# Shaping a minibinder against a Flavobacteriaceae lipocalin-like protein

A tryptophan on a loop stands out at this site, touched by two of the starting binder's three helices. The target is a lipocalin-like domain-containing protein from Flavobacteriaceae, and the binder has 73 residues. Every structure and binding effect here is computed, not measured.

Target: MKKLAFAVTILICCINMKCESNEDDLIDASNLLIGNWSEVQYDKENITFKRQNSLPENTYGISFRAKGNLVERSSGWCGTPPLHFSDYNGTWELTENVITITQNHFPNNYVWRIISVTETELVVTKALSEQEQDYRILMSLFDDINELIDGIACENAEDWAFAPYGSKSCGGPQGYVAYPKSIDVEAFLEKVEIYTQAENEYNIKWSVFSTCDITPQPTAVVCENGFPILKY

Starting binder: SEEEFEARRKMLRMQIFFELLLKYFSNSDDLSKLMYEANEMKREYAVKYGNSKYYPKLVAFMKEKLEEFLKKR

This is the structural model for those sequences.
Amino acid sequence: MKKLAFAVTILICCINMKCESNEDDLIDASNLLIGNWSEVQYDKENITFKRQNSLPENTYGISFRAKGNLVERSSGWCGTPPLHFSDYNGTWELTENVITITQNHFPNNYVWRIISVTETELVVTKALSEQEQDYRILMSLFDDINELIDGIACENAEDWAFAPYGSKSCGGPQGYVAYPKSIDVEAFLEKVEIYTQAENEYNIKWSVFSTCDITPQPTAVVCENGFPILKY
Amino acid sequence: SEEEFEARRKMLRMQIFFELLLKYFSNSDDLSKLMYEANEMKREYAVKYGNSKYYPKLVAFMKEKLEEFLKKR
């Protein structure tokens, strides 16, 4: 099917970089977007890059080149370190502060809005749909849960418990989360409930599909290499 | 080590977020956008933890879930 061919195409990482590096080392005063950008950092929907003289080896980067040409240096889906990076060609178009990027090897585009661009830094944001905004709220609520247990090692299994979290559209929890008994358990379970209610509302608002299989409940928490593992 | 512990914790967080991403696309035909977002999530983790022993585990998890998601469609 075309869906599988799409996934296979994205997973192919066999094309080595062409000799296109070091083009245009100079900053273009007429359009600061032109240049090589790497050292990516993520903050929610914001993406920050640092300007480089050339795309660094062995790291993600993007080069906005003259005449709307673009090179994206990415490791693809080869997960075994050390990561192997390949260059992918595309095009870009700038209208006011909106960048439209098109990948040549796949007929799609995506849109970034420039927050700022300087001789040293590029900050862009992604335009988020209402559903994407709602999804990112769920991620933030889940992070609130994790902050309460962050950094606590699982040394003795008897010091840990588990609780259901989340909501499937067909009913029942999304899964289970382990927590140490040493924390403020009431506060933790309150944050879990806030997440659970928000996911339920998300599923209703966006008509999210789920299977009607019952999520298995764990029988125990065990500690493996300092981490709580749920046993089913 | 503290760095290794954090790398695993962040991998487990990303696995949950990736399953949530797939839930967002359960009613969508926009597979190009799904793959873009999946690549962004993978890349966000790799920025700090791409050389950790947990990165291959995250990539394998995401591949498995993507294949499973695509087969059901």

That tryptophan is the target's W77. Edited positions always belong to the binder, and each design is compared with the current lead, initially the starting sequence.

## The target helix around Y135

What happens with L to N at position 21 and L to A at 70?

Prediction: The design is expected to be a much weaker binder. In helix 1, L21 packs against target Y135; asparagine keeps that contact and adds a hydrogen bond. Position 70 has no steady target contact either way. Losing two leucines may cost hydrophobic packing, including within the binder.

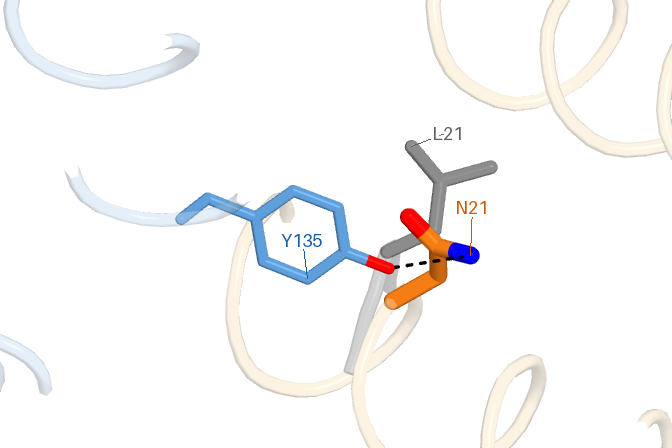
L to N at position 21 beside target Y135, with the old side chain gray, the new one orange and target residues blue. Throughout, dashed lines are the polar contacts of just the one model drawn; the description keeps to bonds found in a majority of the models.

How do Y to R at position 24, S to Q at 32 and E to K at 37 fare?

Prediction: Binding is far less likely, by the model, and no reliable pose emerges. In the current lead, Y24 rests on target Q131 and E132, and S32 on target F106 and N108. E37 forms salt bridges with target K126 and R136, which a lysine might instead repel.

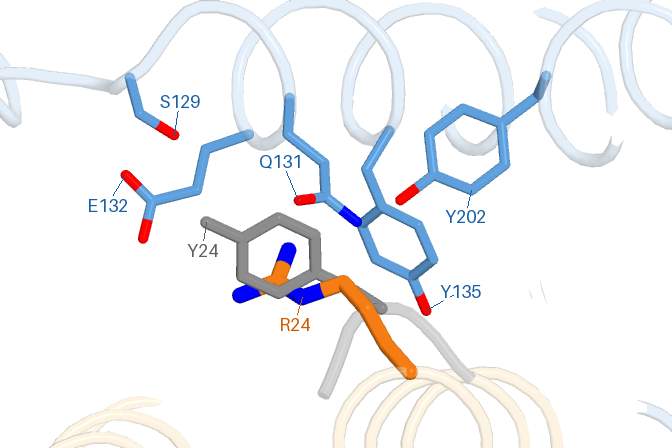
Y to R at position 24, with target Q131, E132, Y135 and Y202.

What follows from L to M at position 31, K to P at 33 and Y to F at 36?

Prediction: The design is predicted to bind worse. Position 31 makes no lasting contact. P33 touches target E132 but lacks the lysine's salt bridge. F36 still packs on target Y110 and K126 but, without a hydroxyl, drops the hydrogen bond to W112. Either loss in helix 2 could contribute.

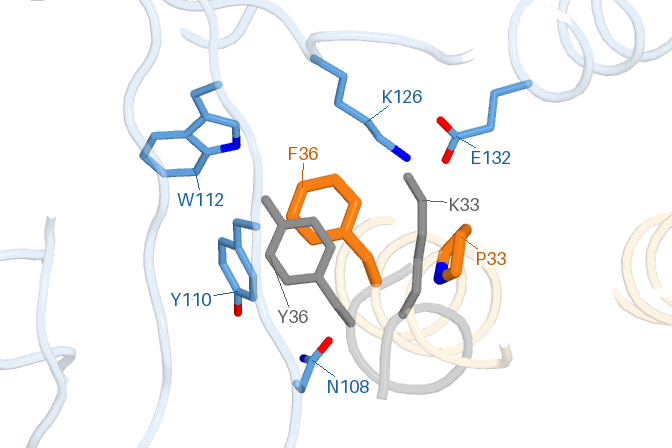
Y to F at position 36 and K to P at 33, with target Y110, W112, K126 and E132.

## The W77 loop and its surroundings

What about I to A at position 16, P to L at 56 and M to I at 62?

Prediction: The design is predicted to bind about as well as the current lead. A16 still meets target F142, and I62 still meets target W77. Position 56 trades target G79 for T80 while keeping P81. These contacts seem to accept other nonpolar shapes.

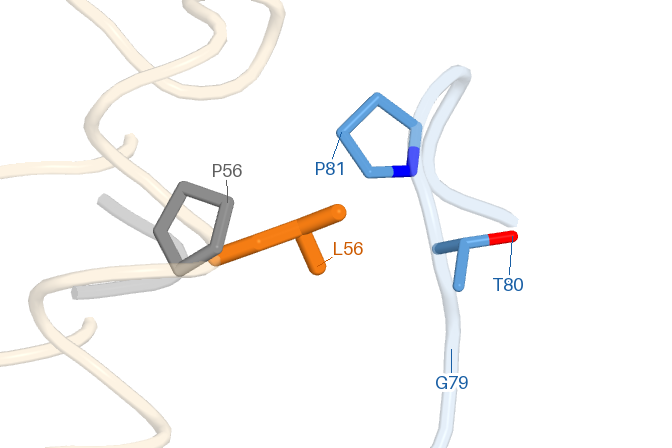
P to L at position 56, with target G79, T80 and P81.

How does the complex respond to V to A at position 47 and S to A at 52?

Prediction: The edits are predicted to destabilize it greatly, leaving the binder's placement uncertain. V47, in helix 2, packs on target Y42, while the loop residue S52 only grazes target P81. Alanine may cover Y42 poorly, but these modest contacts hardly explain so large an effect.

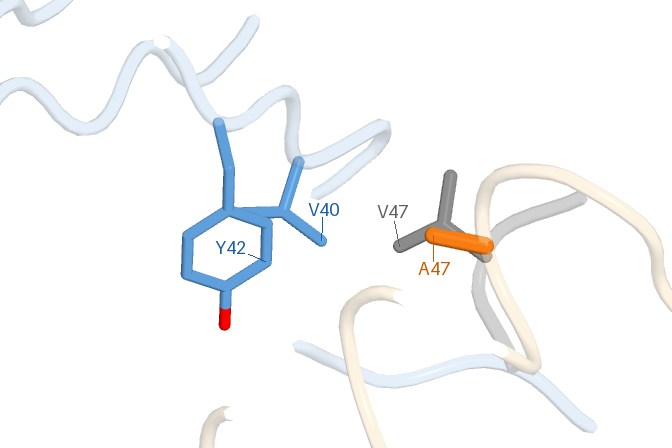
V to A at position 47, laid onto the earlier design's pose, with target V40 and Y42.

What comes of L to M at position 21 and L to Y at 31?

Prediction: Expected binding is essentially unchanged. M21 only brushes target Y135, and Y31, like the leucine, finds no steady partner. Close packing from position 21 therefore appears dispensable.

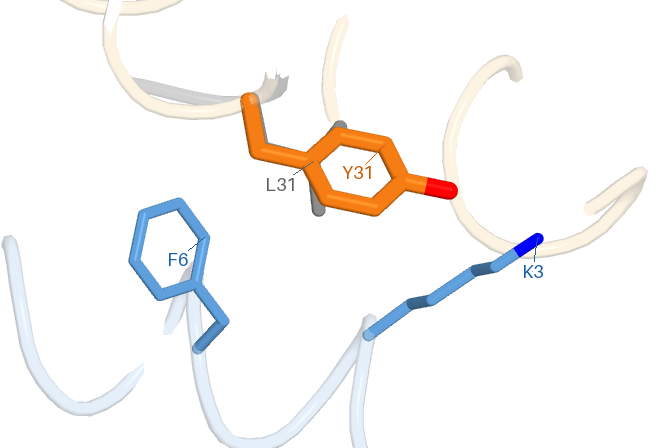
L to Y at position 31, with target K3 and F6.

What is the effect of Y to H at position 55 and L to M at 66?

Prediction: The design is predicted to bind much more weakly, with no dependable pose. Both positions lie in helix 3, where Y55 contacts target G79 and L83, and L66 contacts target W77. Polar histidine may suit this nonpolar patch poorly, though methionine could share responsibility.

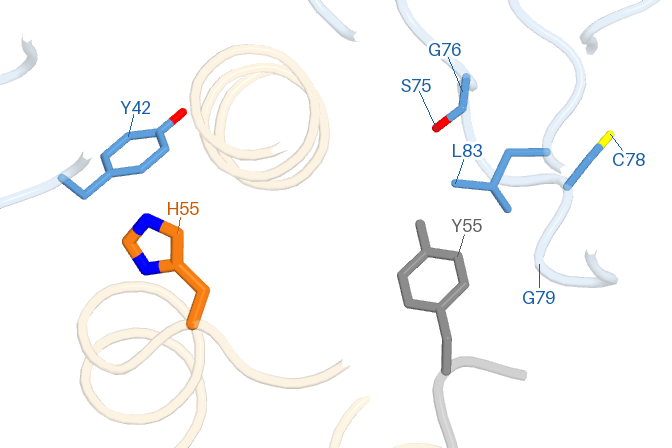
Y to H at position 55, laid onto the earlier design's pose, with target G79, L83 and nearby residues.

Where do F to G at position 5, L to V at 21 and K to I at 42 leave the design?

Prediction: It is about as likely to bind as before, by the model. G5 nearly loses touch with target F227, while V21 stays on target Y135. I42 keeps the packing on target W77 but gives up a hydrogen bond to the G76 backbone. Neither that bond nor the F5 ring seems essential.

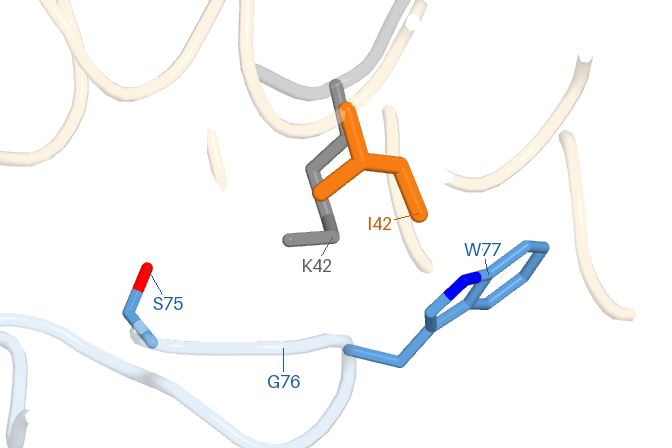
K to I at position 42, with target S75, G76 and W77.

What results from S to K at position 26, M to F at 41 and Y to E at 55?

Prediction: A much weaker binder is expected, and its pose is unresolved. S26 only skims target V208 and F209, as M41 does target Y135. Glutamate would bring a charge near target L83, plausibly a poor match, although the two larger side chains might also cause crowding.

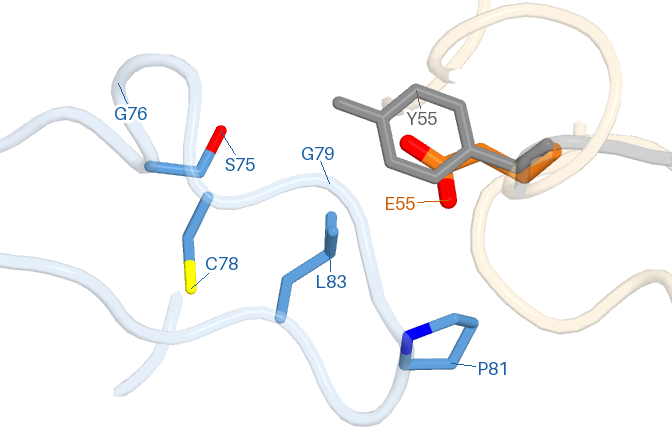
Y to E at position 55, with target G79, P81, L83 and nearby residues.

How do F to L at position 17 and Y to H at 55 work together?

Prediction: The design is predicted to bind far worse, again without a trustworthy pose. In the current lead, F17 lies against target M139, F142 and D143. Histidine at 55 has now appeared in two such designs, making it the likelier cause, though it is never tested alone.

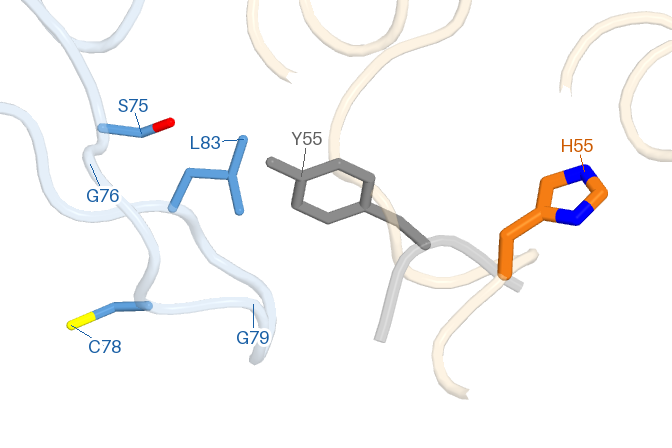
Y to H at position 55, laid onto the earlier design's pose, with target S75, G76, C78, G79 and L83.

## Helices 1 and 2 along the target

What happens with L to P at position 20, Y to L at 24 and R to H at 43?

Prediction: These edits are predicted to destabilize the complex substantially. Position 20 shifts from target Y135 to M139, and position 24 from target Q131 and E132 to Y135 and Y202. H43 gains a hydrogen bond to target Y42 but loses the salt bridge to E72. Proline, which disrupts backbone hydrogen bonding inside a helix, is a plausible cause.

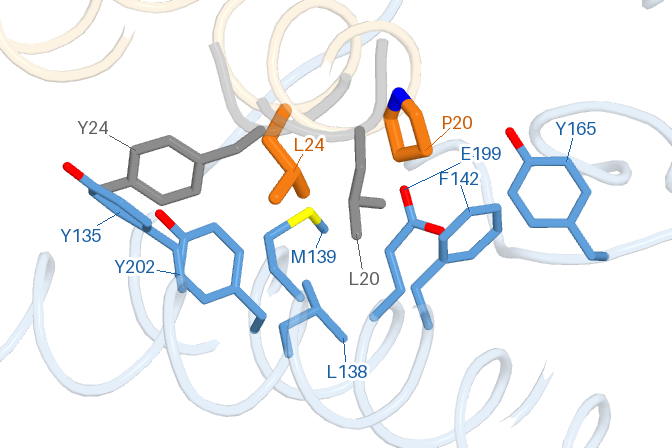
Y to L at position 24 and L to P at 20, with the old binder laid onto the new pose, near target Y135, M139 and Y202.

What about K to R at position 23, R to K at 43 and E to K at 44?

Prediction: The design is predicted to bind much more tightly and becomes the current lead, carrying all three edits forward. Position 23 leaves target E199 and V208 to hydrogen-bond and pack with Q174. K43 retains target Y60 and the E72 salt bridge, and K44 stays on target Y42. Binder L20 also gains target Q174, and binder Y24 gains target Y202. Helix 1 may be better seated, but no edit is isolated.

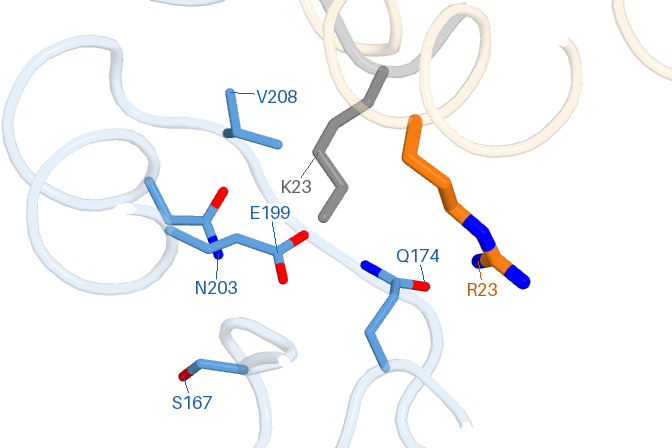
K to R at position 23, with target Q174, E199 and V208.

What follows from F to K at position 17 and Y to L at 24?

Prediction: A stronger binder is expected, and both edits enter the current lead. K17 packs on target M139 and F142 and forms a salt bridge with D143, as binder R13 loses its own. Lysine's long chain and charged tip seem suited to this mixed surface. L24 loses a hydrogen bond to target Y195 but keeps packing on Y135, L138 and Y202. Its earlier showing alongside P20 may thus reflect the accompanying edits.

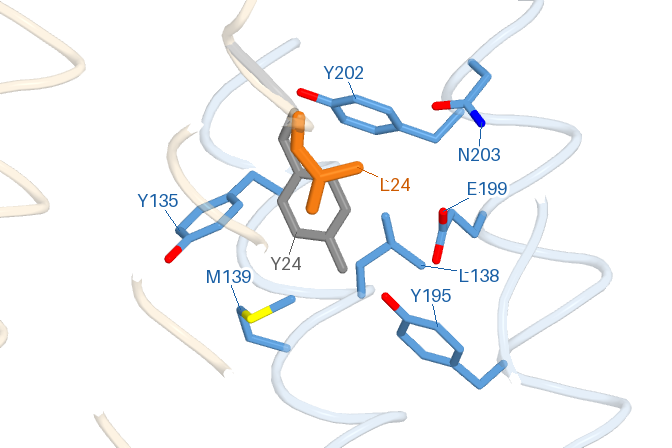
Y to L at position 24, with target Y135, L138, Y195 and Y202.

How do S to A at position 32, Y to V at 55 and M to I at 62 fare?

Prediction: The design is predicted to bind neither better nor worse, so the current lead stands. A32 loses hydrogen bonds to target N108 and N109, while V55 keeps target L83 and I62 keeps target W77. Position 55 apparently needs no ring here, suggesting that polarity was the earlier problem.

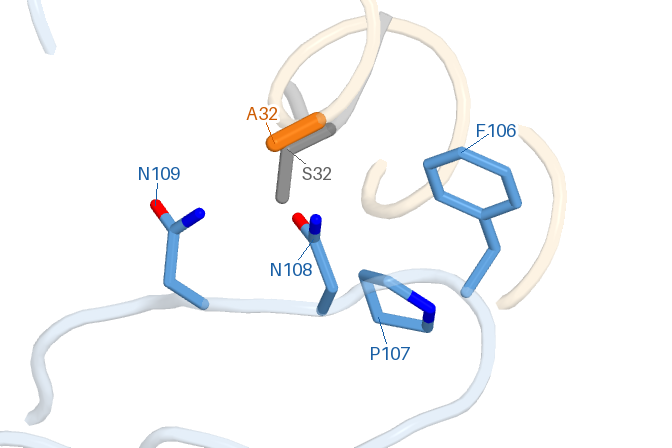
S to A at position 32, with target F106, P107, N108 and N109.

What comes of K to P at position 33, E to W at 37 and Y to A at 55?

Prediction: The design is predicted to bind better and becomes the current lead. E37 had a salt bridge to target R136 but sat near the like-charged E132. W37 hydrogen-bonds to E132 and spreads over target K126, L128, Y135 and R136. P33 touches target E132, and A55 has no steady contact. Broader packing and relieved repulsion at 37 may explain the gain, although the edits come together.

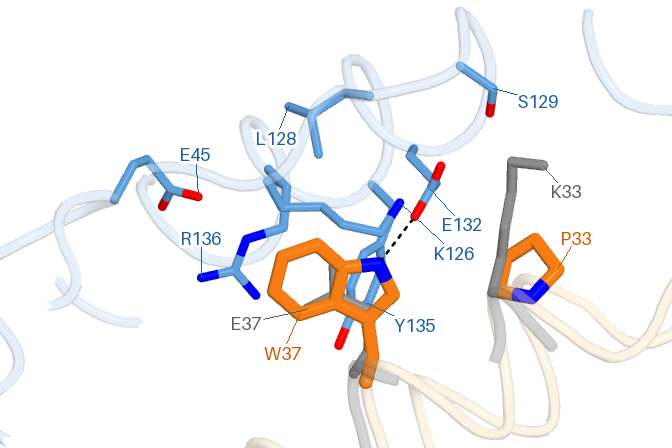
E to W at position 37 and K to P at 33, with target K126, L128, E132, Y135 and R136.

## What this target wants

That last design is the best overall, predicted to bind far better than the start. It carries K17, R23, L24, P33, W37, K43, K44 and A55.

Final binder: SEEEFEARRKMLRMQIKFELLLRLFSNSDDLSPLMYWANEMKKKYAVKYGNSKYAPKLVAFMKEKLEEFLKKR

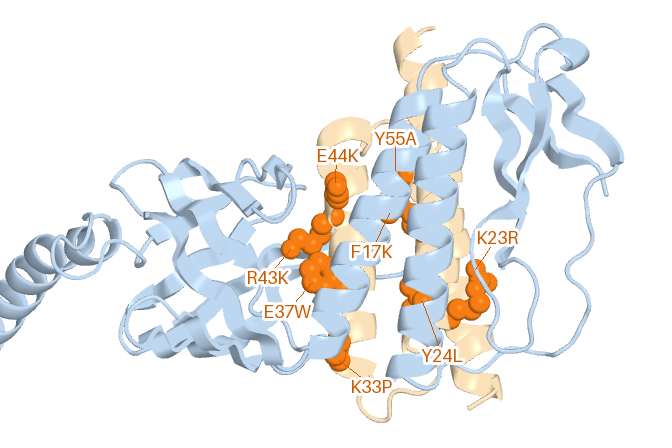
The final complex, with the target pale blue, the binder pale orange and side chains that differ from the start as orange spheres.

In helix 1, the predictions favor lysine at 17 beside target D143, arginine at 23 against target Q174, and nonpolar side chains at 20, 21 and 24 along the target's Y135 helix.

In helix 2, they favor tyrosine at 36 bonding to target W112, tryptophan at 37 over target L128 and Y135, and K43, K44 and V47 around target Y60 and Y42. Binder A38, K42, V59 and M62 cover target W77, with isoleucine tolerated at 42 and 62.

They argue against proline at 20, histidine or glutamate at 55, lysine at 37 and alanine at 47. Each preference is inferred from edits made in combination.